# Redesigning a minibinder for a RimI-like acetylase

The surface this binder covers combines helices, strands and loops, with leucines and aromatic rings bordered by polar side chains. It belongs to a bacterial ribosomal protein S18 acetylase RimI-like enzyme. All structures and binding outcomes here come from computation, not experiment.

Target sequence: MTVIRRATVDDVEVLAPLFDSYRQFYGQEPDLPRARAFLADRFTHSESIIFIASNGGGEYVGFVQLYPSFSSVRAARTFILNDLFVCPSGRRAGVAGELLLEAARFAHAVGAIRLTLSTAHTNEPAQKLYESLGWKLDQDFRSYVLTI

Starting binder, a helical protein of 80 residues: NRFESMKEALGERLGEELTPAEFLSALFDMTAEELIDFFKDFDEEFGEAFEEAYEEAPEDQGEFMLGIFLSLAWNYIASQ

The predicted pose of the binder on its target:
Amino acid sequence: MTVIRRATVDDVEVLAPLFDSYRQFYGQEPDLPRARAFLADRFTHSESIIFIASNGGGEYVGFVQLYPSFSSVRAARTFILNDLFVCPSGRRAGVAGELLLEAARFAHAVGAIRLTLSTAHTNEPAQKLYESLGWKLDQDFRSYVLTI
Amino acid sequence: NRFESMKEALGERLGEELTPAEFLSALFDMTAEELIDFFKDFDEEFGEAFEEAYEEAPEDQGEFMLGIFLSLAWNYIASQ
């Protein structure tokens, strides 16, 4: 039985190993202290919303993280969602689906007008696929990056 | 809607009725080959677009996949 709940700063110690595993899946070296500090800072500054999943034995097996953002023109909140992780022991148990639905449910309940994700430049077939699912390519604005 | 018809199609393929969470999790747990096969069976045009997009970027496409799963989850929640 999967249980999903919103995490708080009191959950940093159980989240840190999961987040470290997530970072390793994306090619980073193990660095539990860095994962712990990052999560603690996000809670301290109210800069993310995290839902954590546990199994029937009370083991924490996954999480999803949303980063708040905003549209000033629309005077509305948005969310960036790039972080979804399910450890191997949580696979094939419905965990990912429950996390995805909870994240979407939360964003909808708080009135978010947009969910965004950061992706690499997508090819033309991917653009067609995303558009068929309701995504819109932003053709009105360009983003510039200043590396510091 | 797209979510419900796709969920029904997967349930029929697996021989069981799926909850929304079970449906999304089943997609998440599939290999790329399994996803291509299922999407083509569901909608040939959609499945071919998915296959082409995936093959043109053979590096890990976790974020590409997350976008698809999130779209499906959002479509379900927004339709409730």

Each mutant carries replacements in the binder and is compared with the parent sequence, the best design so far.

## Ala57Gln

What does a longer, polar side chain do in this binder loop?

Result: Predicted binding is about the same, and the parent stays. Alanine only grazes target Asn123, and glutamine adds merely faint contact with His121 and Ala126.

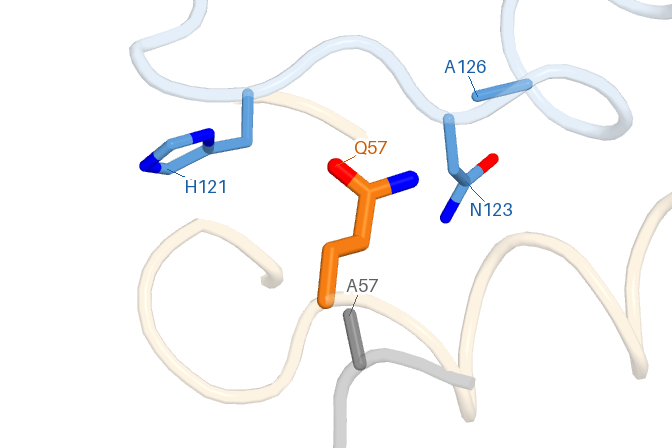
Ala57Gln near target His121, Asn123 and Ala126, with the old side chain gray, the new one orange and target residues blue. In every panel, a dashed line is a polar contact in that particular model; the text follows the consensus of the predictions, so the two can differ.

## Leu24Ile, Glu63Asp and Ile77Tyr

How does the binder take a branched isomer, a shorter acid and a new ring?

Result: The mutant is expected to be a weaker binder. Ile77 lies against target Leu101, Ala104, Arg105 and His108, whereas tyrosine keeps only Arg105. Ile24 loses target Leu100. These nonpolar losses may outweigh Asp63's backbone hydrogen bond to target Tyr130.

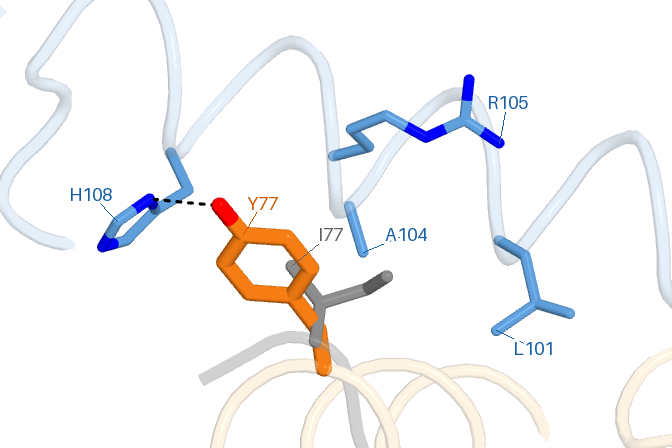
Ile77Tyr with target Leu101, Ala104, Arg105 and His108.

## Ala21Glu, Leu66Ala and Ile77Tyr

What if that tyrosine comes with an acid in helix 2 and a smaller residue in helix 5?

Result: A far weaker binder is expected, with no reliable placement on the target. Glu21 could repel target Glu98, which alanine touches, and Ala66 may leave a gap beside target Leu81 and Leu84.

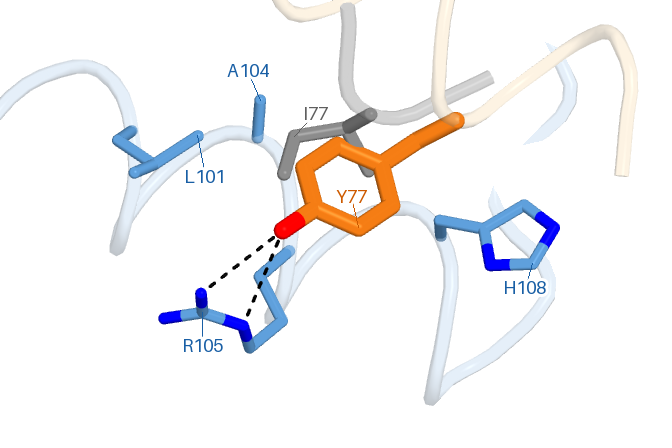
Ile77Tyr beside target Leu101, Ala104, Arg105 and His108.

## Phe64His

Can a polar ring stand in for phenylalanine in helix 5?

Result: This mutant is expected to bind more weakly. Phe64 rests against target Ala126, Leu129 and Tyr130, while histidine only brushes Ala126 and Tyr130. The greasy patch probably prefers the larger, nonpolar ring.

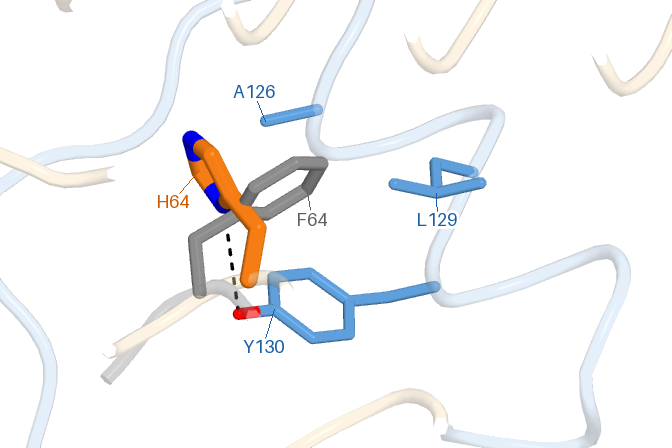
Phe64His with target Ala126, Leu129 and Tyr130.

## Ala21Tyr, Phe46Val and Ser71Leu

What comes of redistributing bulk across helices 2, 4 and 5?

Result: The expectation is a much weaker binder, and its position is uncertain. Tyrosine may crowd target Glu98, and leucine cannot make Ser71's hydrogen bond to target Trp135. Valine also removes a ring from target Leu129 and Leu133. The causes cannot be separated.

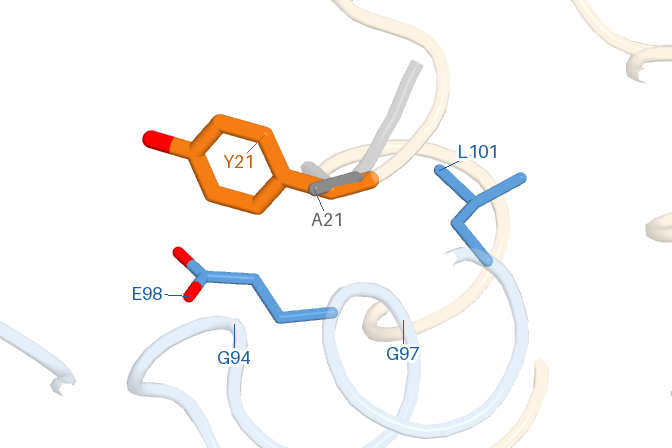
Ala21Tyr near target Gly94, Gly97, Glu98 and Leu101.

## Arg2Glu, Phe46His and Glu63Arg

How do two charge reversals and a more polar ring fare?

Result: The mutant is expected to be a stronger binder and becomes the parent. Glu63 only skims the target, but Arg63 hydrogen-bonds to Tyr22 and the backbones of Asn82 and Ser118, and lies against Tyr26 and Thr119. Its reach and hydrogen-bond donors plausibly explain the gain, since neither Glu2 nor His46 holds a steady contact here.

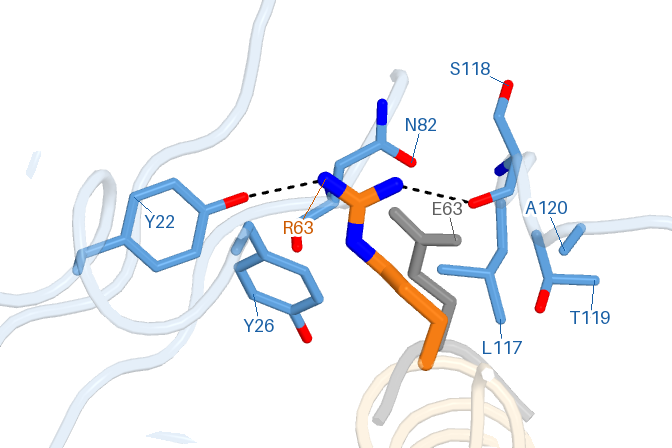
Glu63Arg among target Tyr22, Tyr26, Asn82, Ser118 and Thr119.

## Pro20Ile, Glu56Leu and Ile77Tyr

What does the new parent make of two aliphatic residues and a tyrosine?

Result: It is expected to become a far weaker binder. Ile20 gains target Leu101 and Leu56 gains Pro125, but Tyr77 again keeps only Arg105. Binder Arg63 also loses target Tyr22 and Tyr26, suggesting that the disturbance spreads.

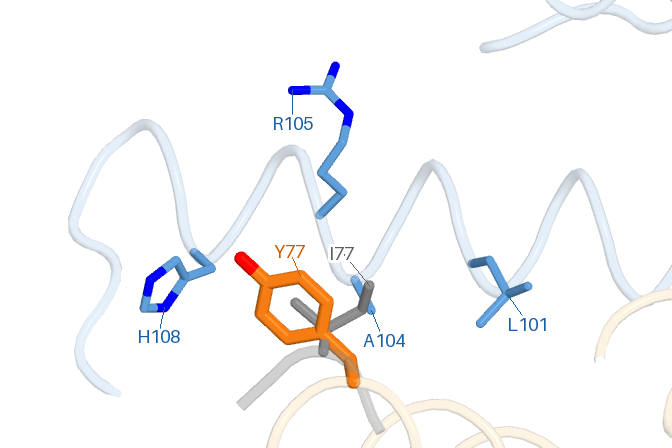
Ile77Tyr alongside target Leu101, Ala104, Arg105 and His108.

## Leu24Glu, Ile68Glu and Ser71Gln

How do long polar side chains fare in helices 2 and 5?

Result: Expect a much weaker binder, with no dependable bound arrangement. In the parent, Leu24 meets target Leu101, and Ile68 meets Leu129 and Leu133. Burying acids against these leucines is probably costly, and Gln71 may crowd target Trp135.

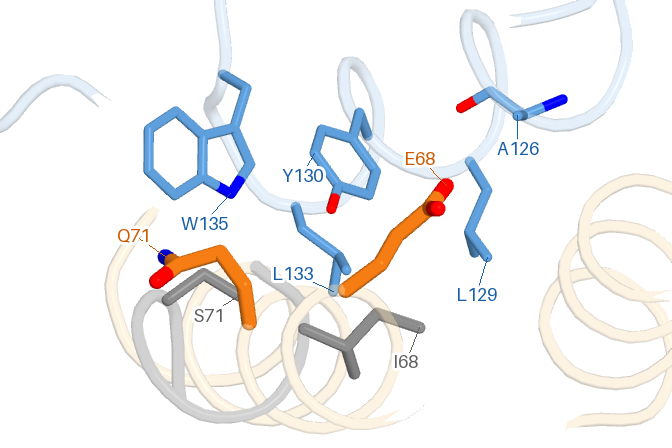
Ile68Glu and Ser71Gln laid onto the parent's pose near target Leu129, Leu133 and Trp135.

## Gly62Trp, Gly67Met and Ile77Thr

What happens when helix 5 gains bulk at two glycines and sheds some near its end?

Result: A weaker binder is expected. Trp62 reaches target Phe25, and Met67 reaches Leu117, Tyr130 and Trp135. However, Thr77 gives up target Leu101, and binder Asp60 loses its hold on target Ala120. Added bulk may shift the binder.

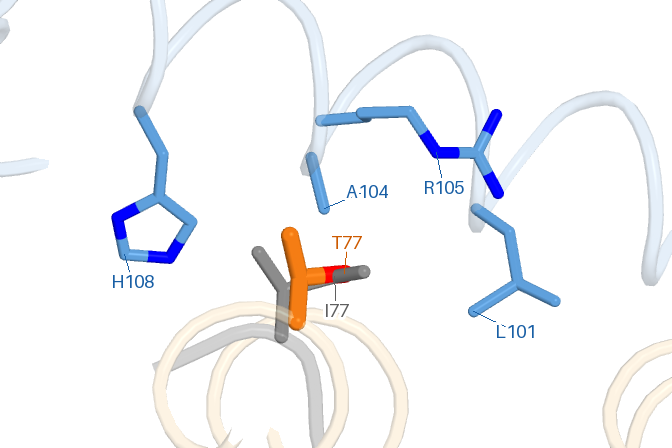
Ile77Thr with target Leu101, Ala104, Arg105 and His108.

## Asp29Tyr, Asp60Glu and Leu70Asp

Does it matter where the binder carries its aspartates?

Result: This mutant is expected to be a far weaker binder. Tyr29 loses the hydrogen bonds to target Arg92, and Glu60 those to Thr119 and Ala120. Asp70 abandons target Leu115 and Trp135 and puts a charge against Leu81. Each change could contribute.

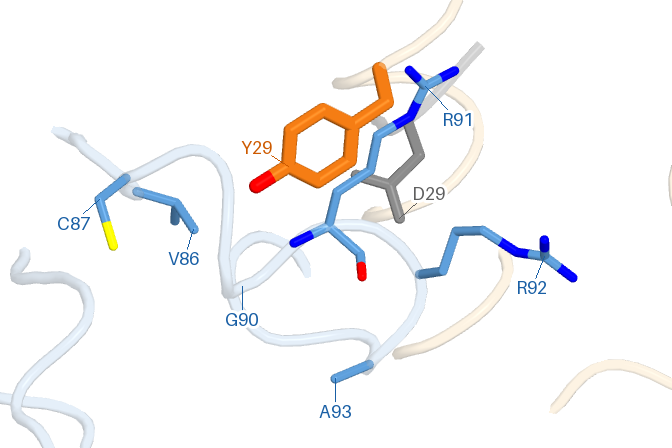
Asp29Tyr near target Val86, Arg91 and Arg92.

## Glu56Ala, Phe69Met and Trp74Val

What follows from trimming an acid and removing two aromatic side chains?

Result: A stronger binder is expected, and it becomes the parent. Flexible Met69 settles against target Leu100, which phenylalanine scarcely reaches. Yet Ala56 loses a hydrogen bond to target Asn123, and Val74 gives up most of tryptophan's contact around target Ala104, His108 and Leu115. The contacts alone do not explain the gain.

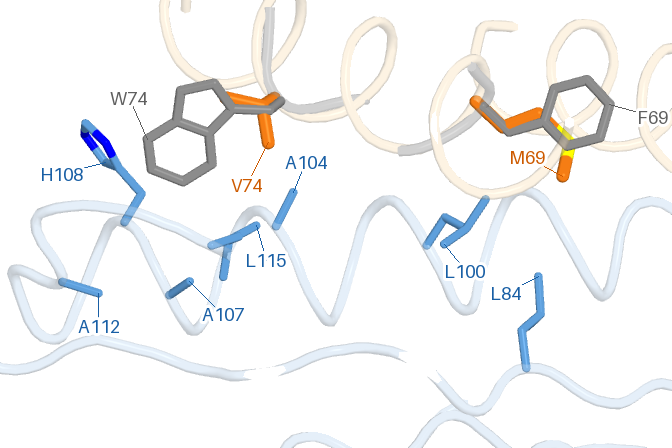
Trp74Val and Phe69Met near target Leu100, Ala104, His108 and Leu115.

## Phe28Tyr, Asp29Glu and Ile68Leu

Do three conservative replacements make a difference?

Result: The mutant is expected to bind about as well, so the parent stays. Tyr28 keeps target Leu84, Val86 and Ala96 and adds a hydrogen bond to Val86's backbone. Glu29 still bonds to target Arg92, and Leu68 still meets Leu133.

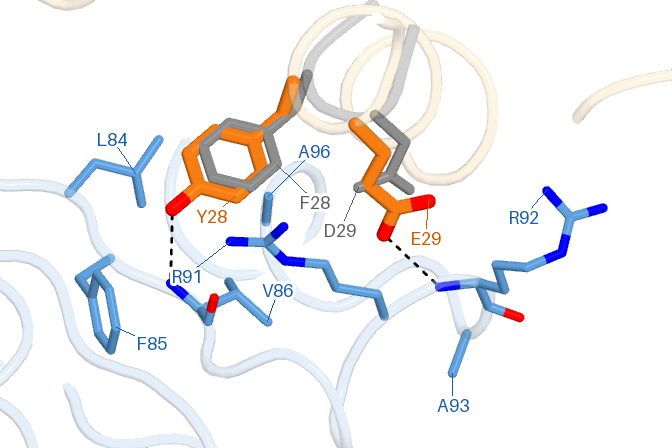
Phe28Tyr and Asp29Glu with target Leu84, Val86, Arg91, Arg92 and Ala96.

## Leu66Val

How much does one carbon matter in helix 5?

Result: The mutant is expected to be a weaker binder. Leucine spans target Leu81, Asn82, Leu84 and Leu117, while valine reaches only Leu84. It is probably too short to fill this hollow.

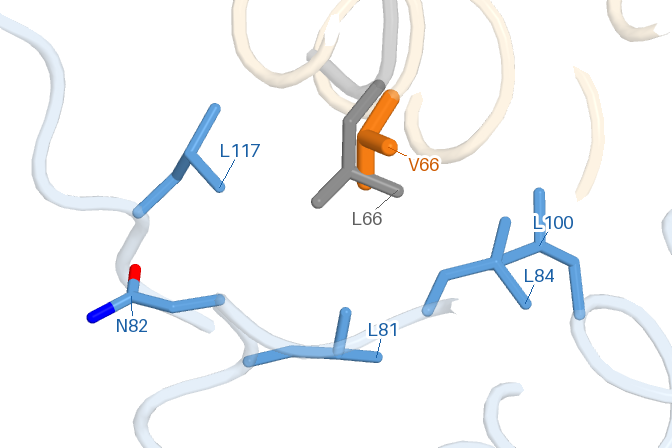
Leu66Val with target Leu81, Asn82, Leu84 and Leu117.

## His46Asn

Can an amide take over from histidine in helix 4?

Result: Expected binding is essentially unchanged, and the parent is kept. In this parent, His46 touches target Leu129 and hydrogen-bonds to Ser132. Asparagine holds neither, suggesting that these contacts contribute little.

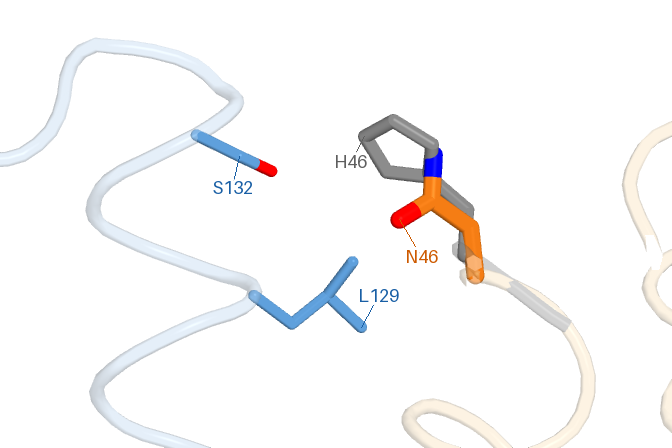
His46Asn near target Leu129 and Ser132.

## Ser71Ala

What does removing a hydroxyl from helix 5 do?

Result: The mutant is expected to be a stronger binder and is carried forward. Alanine keeps serine's contact with target Trp135 and adds Leu133. A small, nonpolar, helix-favoring residue probably sits better here. Elsewhere, binder Asp29 gains a salt bridge to target Arg91, and binder Asn75 bonds to Leu133's backbone.

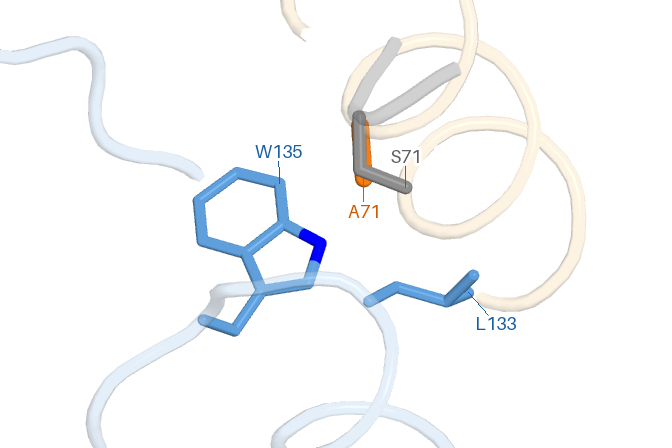
Ser71Ala with target Leu133 and Trp135.

## Phe64His in the current parent

Does this histidine behave differently against the updated background?

Result: Again, a weaker binder is expected. His64 touches and hydrogen-bonds to target Tyr130, but the binder's Asp29 salt bridge and the bond from Arg63 to target Tyr22 disappear. Phenylalanine may seat the whole binder better.

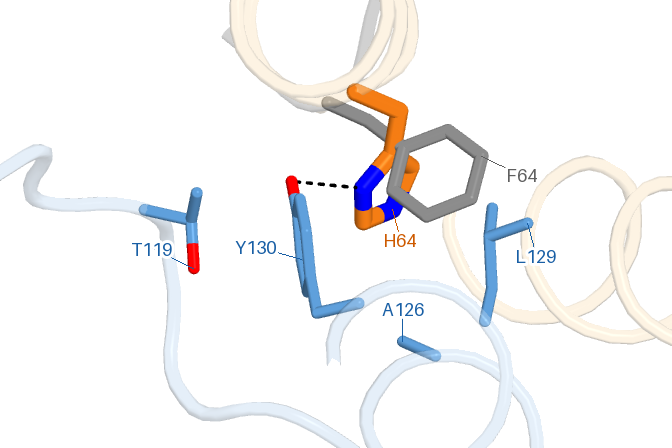
Phe64His near target Thr119, Ala126, Leu129 and Tyr130.

## His46Leu, Gly67Ala and Asn75Arg

What do a leucine, an extra methyl and a positive charge bring?

Result: An equally strong binder, roughly, is expected, and the parent remains. Ala67 adds packing against target Tyr130 and Trp135, Arg75 preserves the bond to Leu133's backbone, and Leu46 loses the bond to Ser132. Gains and losses may cancel.

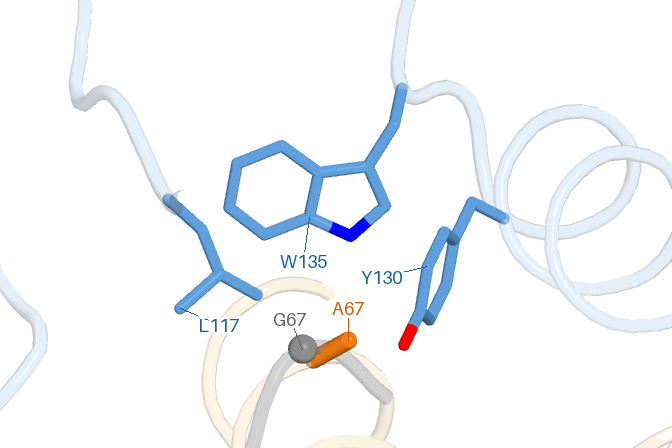
Gly67Ala with target Leu117, Tyr130 and Trp135.

## Ala49Met, Phe50Tyr and Glu52Arg

How does helix 4 respond to larger side chains?

Result: The binder is expected to be weaker. Met49 trades target Pro125 for Leu129 and Ser132, and Tyr50 keeps Leu129. Arg52 loses glutamate's hydrogen bond to target Asn123, a possible cause, and the binder's Asp29 salt bridge also goes.

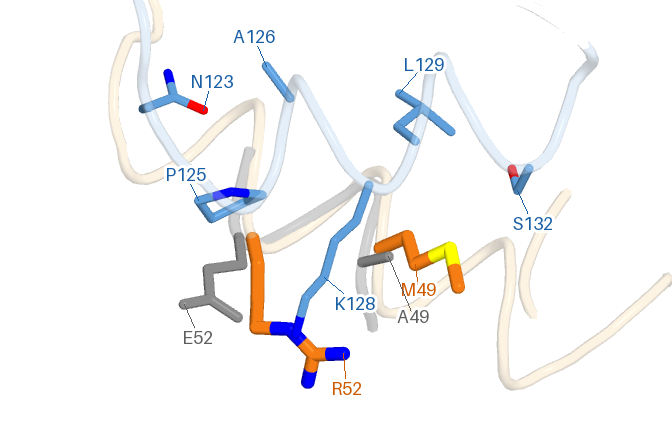
Ala49Met and Glu52Arg near target Asn123, Pro125, Leu129 and Ser132.

## Glu52Asp, Asp60Glu and Leu66Gln

What if two acids swap lengths and a leucine becomes an amide?

Result: This mutant is expected to be a weaker binder. Asp52 loses its bond to target Asn123, and Glu60 its bond to Ala120. Gln66 bonds to target Asn82's backbone but gives up Leu81, again suggesting that leucine fits this hollow better.

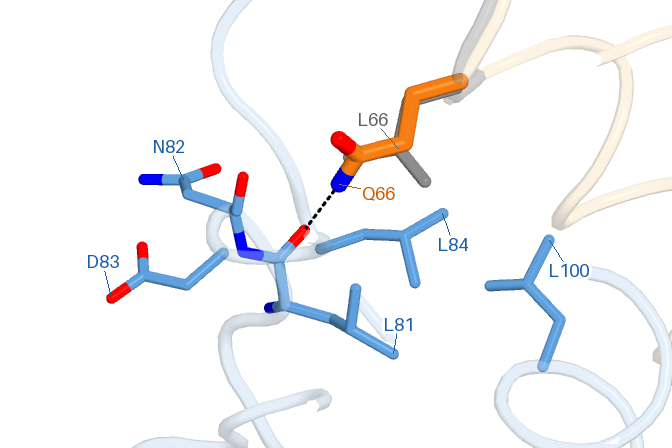
Leu66Gln with target Leu81, Asn82 and Leu84.

## The final design

The best design carries Arg2Glu, Phe46His, Glu56Ala, Glu63Arg, Phe69Met, Ser71Ala and Trp74Val. It is expected to be a far stronger binder than the start, and its interface is predicted with confidence.

Final sequence: NEFESMKEALGERLGEELTPAEFLSALFDMTAEELIDFFKDFDEEHGEAFEEAYEAAPEDQGRFMLGIMLALAVNYIASQ

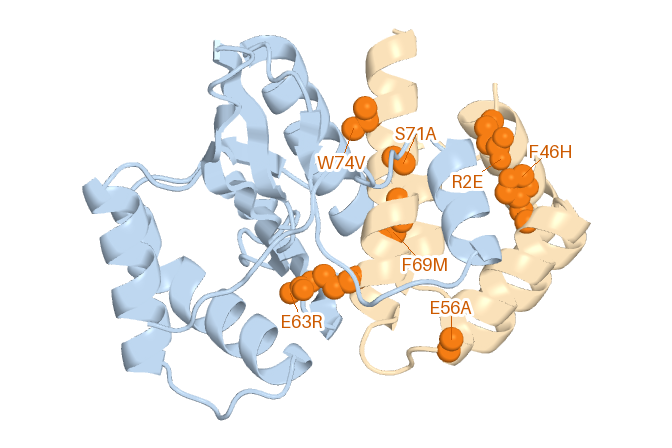
The final complex, with the target pale blue, the binder pale orange and side chains that differ from the start as orange spheres.

## What this target wants

The predictions favor a nonpolar face on binder helix 5: Phe64 against target Tyr130, Leu66 against Leu81 and Leu84, isoleucine or leucine at 68 against Leu133, Leu70 against Leu115 and Trp135, and small Ala71 between Leu133 and Trp135. Ile77 covers target Leu101 and its neighbors. From helix 2, Leu24 also meets Leu101, and an aromatic residue at 28 covers Leu84 and Val86.

Around this core, the models favor polar side chains of suitable reach: Arg63 toward target Tyr22 and Asn82, an acid at 29 beside Arg91 and Arg92, Glu52 at Asn123, and Asp60 at Ala120. Binder positions 46 and 57 appear tolerant.

Single replacements argue against histidine at 64 and valine at 66. Combined mutants suggest, less conclusively, avoiding acids at 24, 68 and 70, large residues at 21 and 71, and tyrosine at 77. New contacts alone do not guarantee stronger predicted binding.